Editing a nanobody against the flavin reductase RutF

The target is RutF, an NADH-FMN oxidoreductase of the flavin reductase family, from Burkholderiales. Its site comprises two helical stretches and nearby loops, mixing basic side chains with hydrophobic ones.

Target sequence: MKTALTSPGPVAAEPGTFESKEQTTQWRQAMAEFPSGLTIVTTMDNERPSGTTVSAFCSLSLRPRLLLVCLDLRSNTLKAINETGRFAVNILSAQAQPLALKFGVKEGDKFADVDYQVGDLGCPLLSDCCANIECHVHASYIEGDHAILIGKPALIRREPAHPALVYHRGAFNA

Starting nanobody: QVQLQESGGGLVQAGGSLRLSCAASGSIDNLNLVGWYRQAPGKQREFVAISGGNVSYYAGSVKGRFTISRDNAKNTVYLQMNSLEPEDTAVYYCNVREDSDDYWGQGTQVTVSA

Predicted complex (target, then binder):
């Protein structure tokens, strides 16, 4: 809500409440040291596709099979998923760097000229991926400024011929 | 919070070139997405170019003519515009995205005369 000086009355930054630019930069740079794949999380709301680039993805459980993704609470895709109860995780191949950028912003028609098939639950399954995993929302939790979505897979598709997109320190290495 | 200031706009004849600059008040690093958008009178703001890490992506109408670049040491984003056409006339806006936060400049006018 408030800022830097942090609000009349209440807010010097308590530990963990408000952070300086330097603290935020340090956090972001530290998290960037962990190399990851990249995904685009998609859903279809009343014939309108929605999607956003997500690095906060992991396998959660084997028995039962569960995964998780973390989406910003301000995300239009999260809002759509809350209405649809379903989403797909599209694990990007090395050739899909332009898609990662396109879906990394809020503005524009993200799906213009994007090739996809519709999965069994109706979610867009993007081309140029190593795998697509279509899920029902199993559970959802709000923590800080993100929602943790737990997905229970209904469809799994792999395209193993392409190397994965790797993201490390803000750069794409195939 | 980042404040952005565009410069380099102006009047140019078709076929000419301009270089837009966008100075940021705070640090820009490889984790930021940087971009340019434009808005012609009576139209919605449209995407021009975006850069993230070592990759850039362009609108089809400008690909091959425009180049986005950045100098993180100077906290500055650039748009080199070559082979300008009257249809490129618009207010050009710089955008910097930090995680889920978008920062926008006030815009700089580019006018391309026939």

Numbering is sequential along each chain, without an antibody scheme. All structures and outcomes here are model predictions, unchecked by experiment. Each mutant is made from the running best, initially the starting nanobody, and compared with it.

Problem. Does the binder bind better with Ile50His?

Solution. No, predicted binding is worse. Ile50, in CDR2, rests against target Leu101 and Val105, while histidine keeps only Val105. A polar ring probably suits this hydrophobic patch less well.

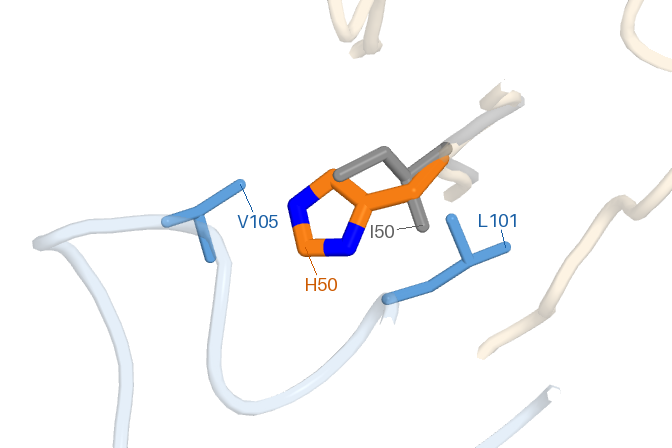
Ile50His beside target Leu101 and Val105, with the old side chain gray, the new orange and target residues blue. The close-ups each come from a single predicted structure, whose polar contacts are dashed; the discussion ignores those that don't recur across predictions.

Problem. Would Leu31Trp disrupt binding?

Solution. Yes, predicted binding is severely disrupted. Leu31, in CDR1, nestles against target Arg28, Gln29 and Ala32. With tryptophan the model cannot place the binder reliably, perhaps because the ring is too bulky.

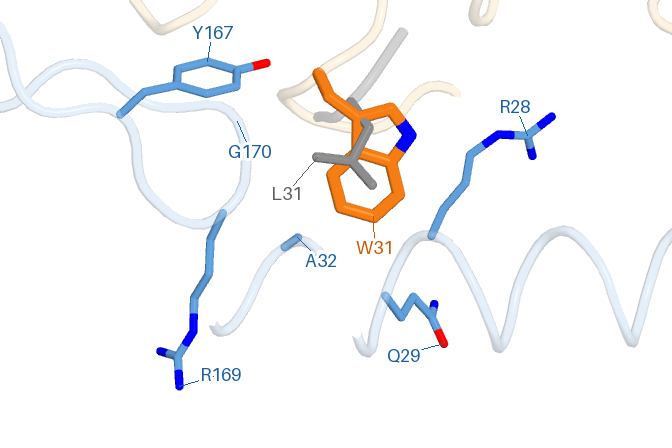
Leu31Trp near target Arg28, Gln29 and Ala32.

Problem. What is the expected effect of Arg97Asp?

Solution. It is expected to enhance binding greatly, and becomes the running best. Arg97, in CDR3, hydrogen-bonds to the backbone of target Gly104 and touches Val105. Aspartate instead forms a salt bridge with target Lys106, plausibly turning repulsion into attraction. Binder framework residues Tyr37 and Phe47 gain contacts with target Lys106 and Val105 respectively, though some CDR1 and CDR2 contacts lapse.

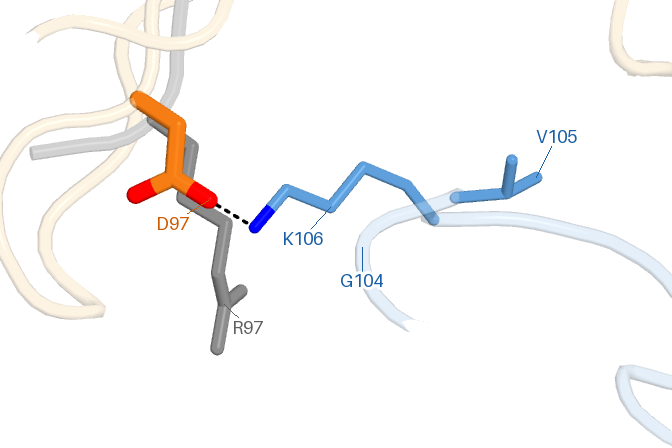
Arg97Asp with target Gly104, Val105 and Lys106.

Problem. Are Gly52Leu and Asp99Glu tolerated together?

Solution. No, predicted affinity is lost. Leucine adds CDR2 contacts with target Tyr167 and Phe172, where glycine only grazes the surface. In CDR3, however, Asp99's salt bridge to target Arg28 disappears, and glutamate lies against target Lys2 and Thr3. Either edit could be responsible.

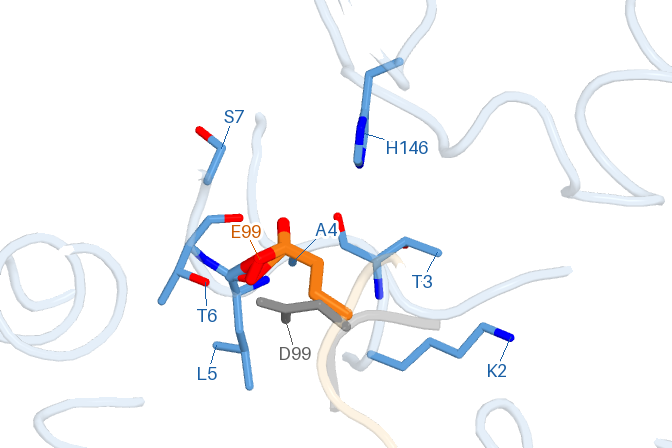
Asp99Glu near target Lys2, Thr3 and His146.

Problem. How does Ile50Pro compare with the running best?

Solution. Its predicted affinity falls far short. Isoleucine touches target Val105, whereas proline yields no dependable complex. Lacking a backbone amide hydrogen, proline may distort the binder's strand.

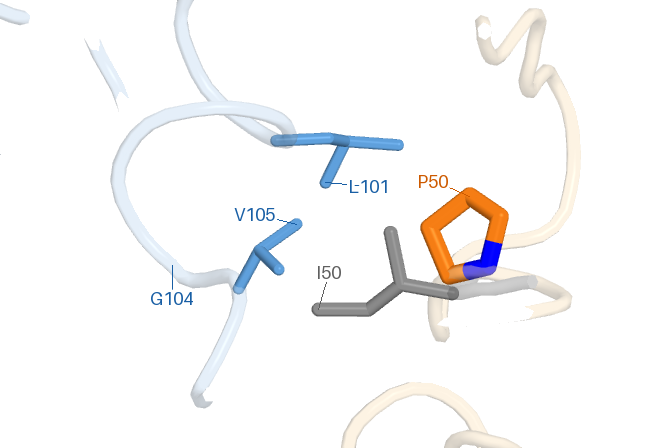
Ile50Pro laid onto the earlier pose, near target Leu101, Gly104 and Val105.

Problem. Does the binder bind better with Asn30Tyr and Asn54Phe?

Solution. No, predicted binding is much worse. Tyrosine turns a marginal CDR1 position into one touching target Gln29 and Arg169. Phenylalanine, in CDR2, loses Asn54's hydrogen bond to the backbone of target Phe172 and finds no lasting partner. That loss may outweigh the gain, although neither edit is isolated.

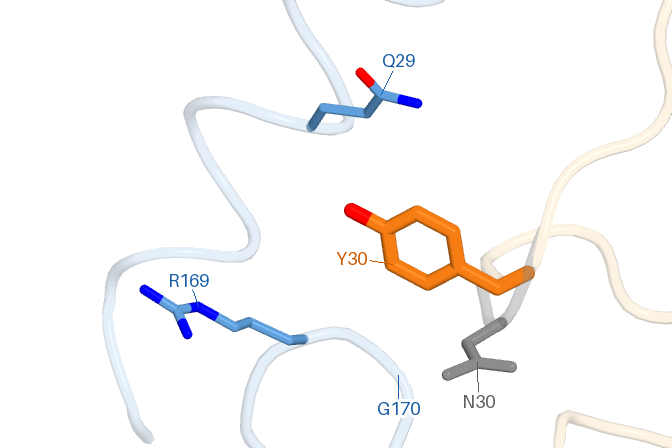
Asn30Tyr with target Gln29, Arg169 and Gly170.

Problem. Would Gly52Gln with Asp99Gly disrupt binding?

Solution. Yes, the prediction is a large loss. Glutamine reaches target Leu101 and hydrogen-bonds to Tyr167, but glycine surrenders the salt bridge to target Arg28, and binder Leu31 also leaves that arginine. A weaker hold on Arg28 is a plausible cause.

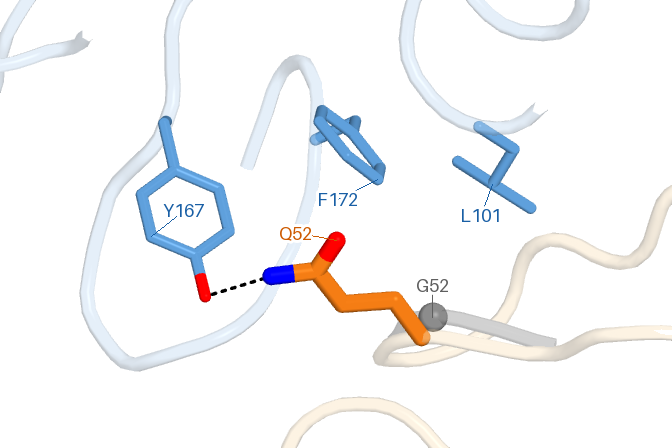
Gly52Gln with target Leu101, Tyr167 and Phe172.

Problem. What is the expected effect of Asn95Asp?

Solution. It is expected to diminish binding greatly. Asn95, in CDR3, only brushes target Lys106. Aspartate forms a salt bridge there, but binder Asp97 loses its own. The acids apparently compete, so the new bridge merely displaces an existing one.

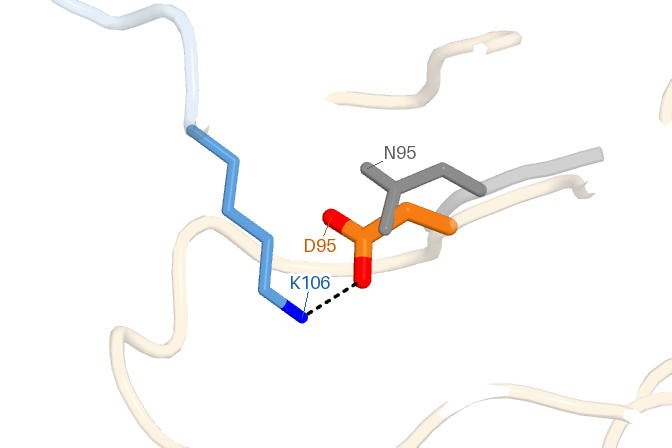
Asn95Asp beside target Lys106.

Problem. Are Asn54Leu and Ser56Ile tolerated together?

Solution. No, predicted affinity drops sharply, and no reliable pose emerges. Leucine cannot supply asparagine's side-chain hydrogen bond to target Phe172, while neighbouring Ser56 only skims target Leu101. The missing bond is a suspect, but isoleucine may contribute.

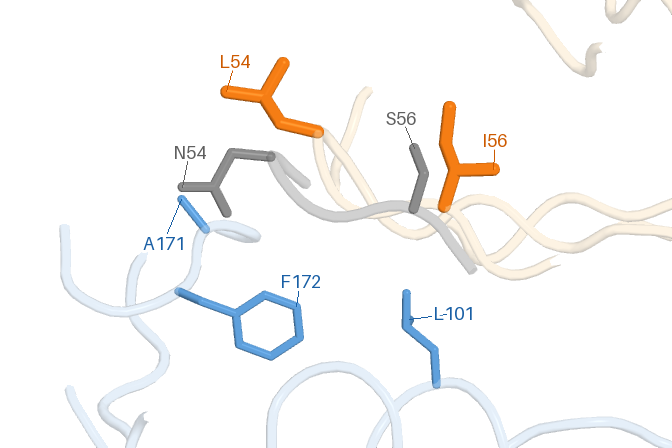
Asn54Leu and Ser56Ile near target Leu101, Ala171 and Phe172.

Problem. How does Asn95Ser compare with the running best?

Solution. Its predicted affinity falls short. Serine loses the faint contact with target Lys106, and CDR1 trades hydrogen bonds for a salt bridge. These contacts do not clearly explain the decline.

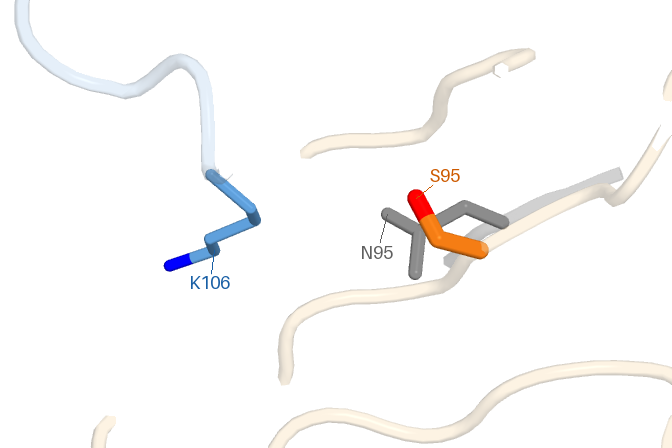
Asn95Ser near target Lys106.

Problem. Does the binder bind better with Ser27Thr and Leu31Tyr?

Solution. No, predicted binding is worse. Threonine, like serine, stays at the fringe near target Lys21. Tyrosine keeps most of leucine's partners but exchanges target Gln29 for Gly170, and binder Asp29 loses its hydrogen bond to that glutamine. The ring may unsettle CDR1.

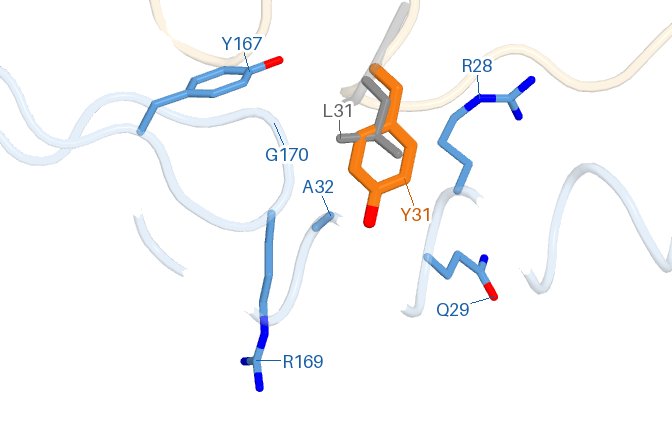
Leu31Tyr among target Arg28, Ala32, Arg169 and Gly170.

Problem. Would Gly52Asn with Glu98Gln disrupt binding?

Solution. No, it enhances predicted binding, and both edits join the running best. Asparagine settles against target Leu101 and Phe172, and binder Gly53 gains a backbone hydrogen bond with target Gly170. Glutamine, in CDR3, gives up salt bridges to target Lys21 and Arg28. Better CDR2 seating may compensate, but the credit cannot be divided.

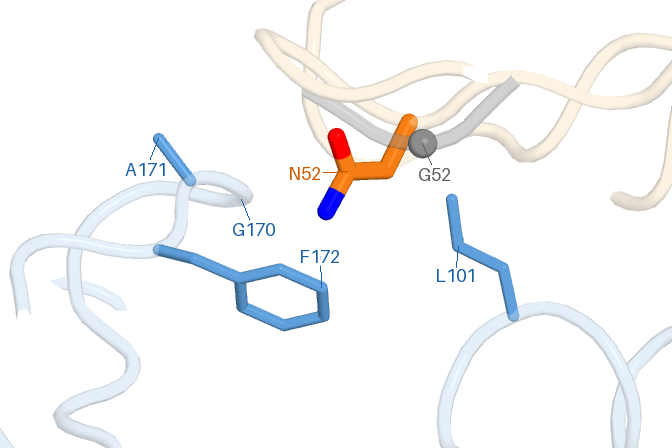
Gly52Asn with target Leu101, Gly170 and Phe172.

Problem. What is the expected effect of Leu31Ile with Tyr57Trp?

Solution. The pair is expected to diminish binding greatly, leaving the pose uncertain. Leu31 fits against the target helix bearing Arg28, and Tyr57, in CDR2, covers target Pro98, Leu101, Lys102 and Val105. Different branching or a larger ring could spoil either fit.

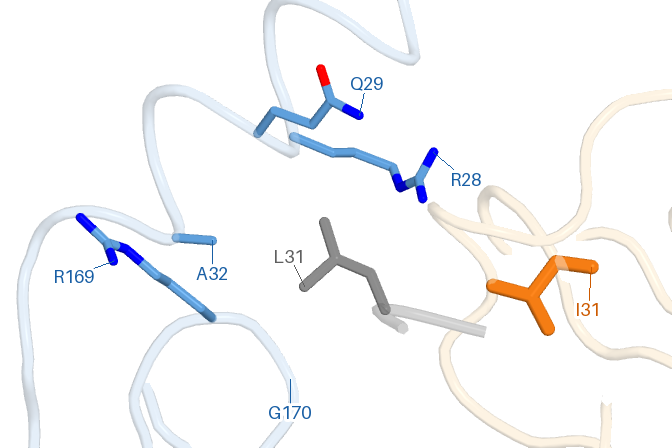
Leu31Ile laid onto the earlier pose, near target Arg28, Gln29, Ala32 and Arg169.

Problem. Are Asp29Tyr and Tyr57Phe tolerated together?

Solution. No, much predicted affinity is lost. Tyr29 touches target Thr25, abandoning aspartate's salt bridge to Arg28 and hydrogen bond to Gln29. Phe57 keeps target Leu101 and Lys102 but loses Pro98 and Val105. Both changes could matter.

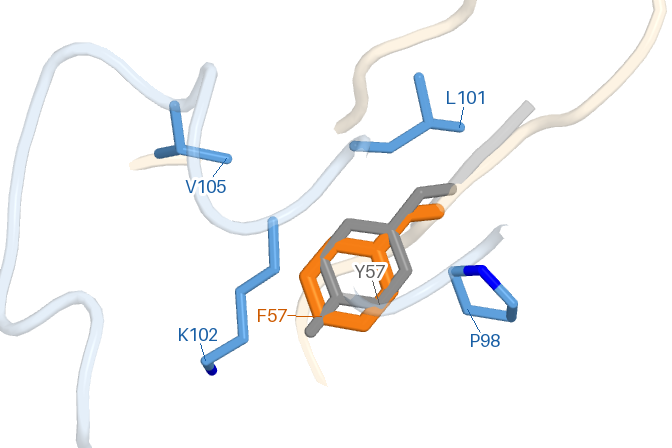
Tyr57Phe with target Pro98, Leu101, Lys102 and Val105.

Problem. How does Asn54Ile with Asp101Asn compare with the running best?

Solution. Its predicted affinity falls far short. Isoleucine touches target Gly170 and Ala171 but loses the hydrogen bond to Phe172. In CDR3, Asp101's salt bridge to target Arg74 becomes a backbone hydrogen bond. Other binder acids take up that arginine, apparently without making good the losses.

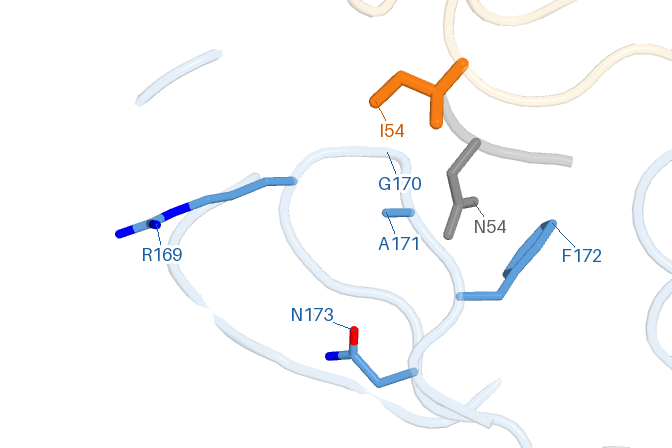
Asn54Ile beside target Gly170, Ala171 and Phe172.

Problem. Does the binder bind better with Leu31Phe and Tyr57Met?

Solution. No, predicted binding is much worse. Phenylalanine holds none of leucine's contacts steadily, and methionine retains only target Leu101 and Lys102 from tyrosine's patch. Both loops seem less well seated.

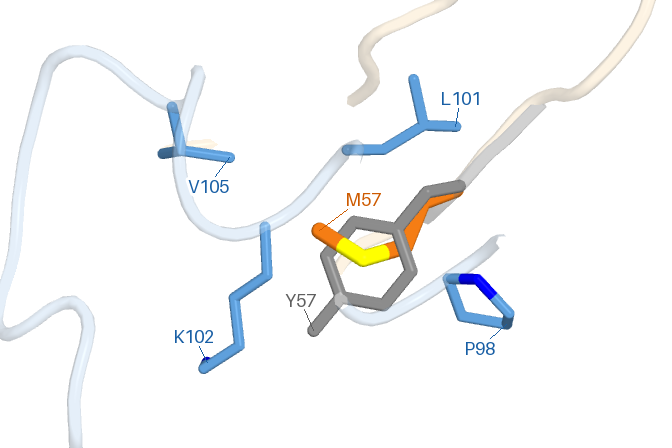
Tyr57Met with target Pro98, Leu101, Lys102 and Val105.

Problem. Would Ser56His with Ser100Thr disrupt binding?

Solution. Yes, predicted binding weakens. Before and after, both positions are peripheral, 56 near target Leu101 and 100 near target Arg74. Yet binder Gly53 loses its hydrogen bond and binder Asp101 its salt bridge, suggesting an indirect effect on loop shape.

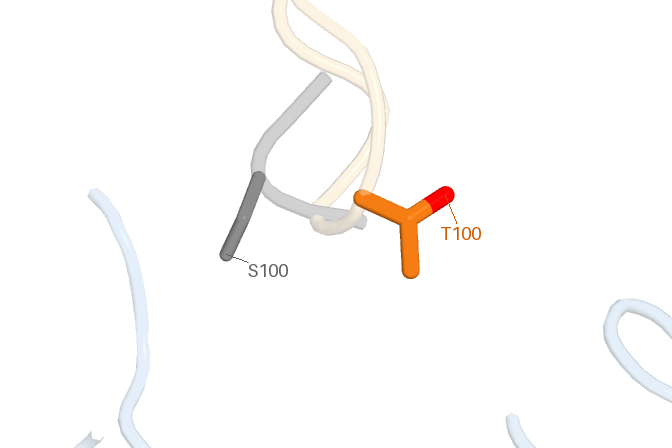
Ser100Thr, with the old binder laid onto the new pose and no target residue close enough to draw.

The best design overall carries Gly52Asn, Arg97Asp and Glu98Gln. It has a confidently modelled interface and is predicted to bind far better than the start.

Final sequence: QVQLQESGGGLVQAGGSLRLSCAASGSIDNLNLVGWYRQAPGKQREFVAISNGNVSYYAGSVKGRFTISRDNAKNTVYLQMNSLEPEDTAVYYCNVDQDSDDYWGQGTQVTVSA

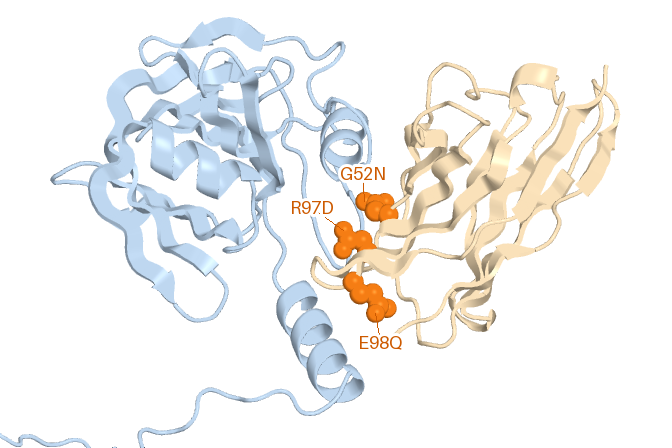
The final complex, target pale blue and binder pale orange, with changed side chains as orange spheres.

The predictions favor a binder that meets this target's basic residues with well-placed acids: Asp97 and Asp102 at target Lys106, Asp29 and Asp99 at target Arg28, and Asp101 at target Arg74. Framework Arg45 pairs with target Glu107. Asp97 has the clearest support, while an extra acid at 95 appears to compete with it, and asparagine is preferred there.

They also favor closely fitted nonpolar contacts: binder Leu31 against the helix bearing target Ala32, and binder Phe47, Ile50, Val55 and Tyr57 across the patch around target Leu101 and Val105. Beside target Gly170 to Phe172, they favor Asn52 (tested only with Gln98) and the hydrogen bonds from binder Gly53 and Asn54 to the target backbone. They disfavor tryptophan at 31 and histidine or proline at 50. Other replacements of Leu31, hydrophobic residues at 54 and replacements of Tyr57 also look best avoided, though that evidence comes only from paired edits.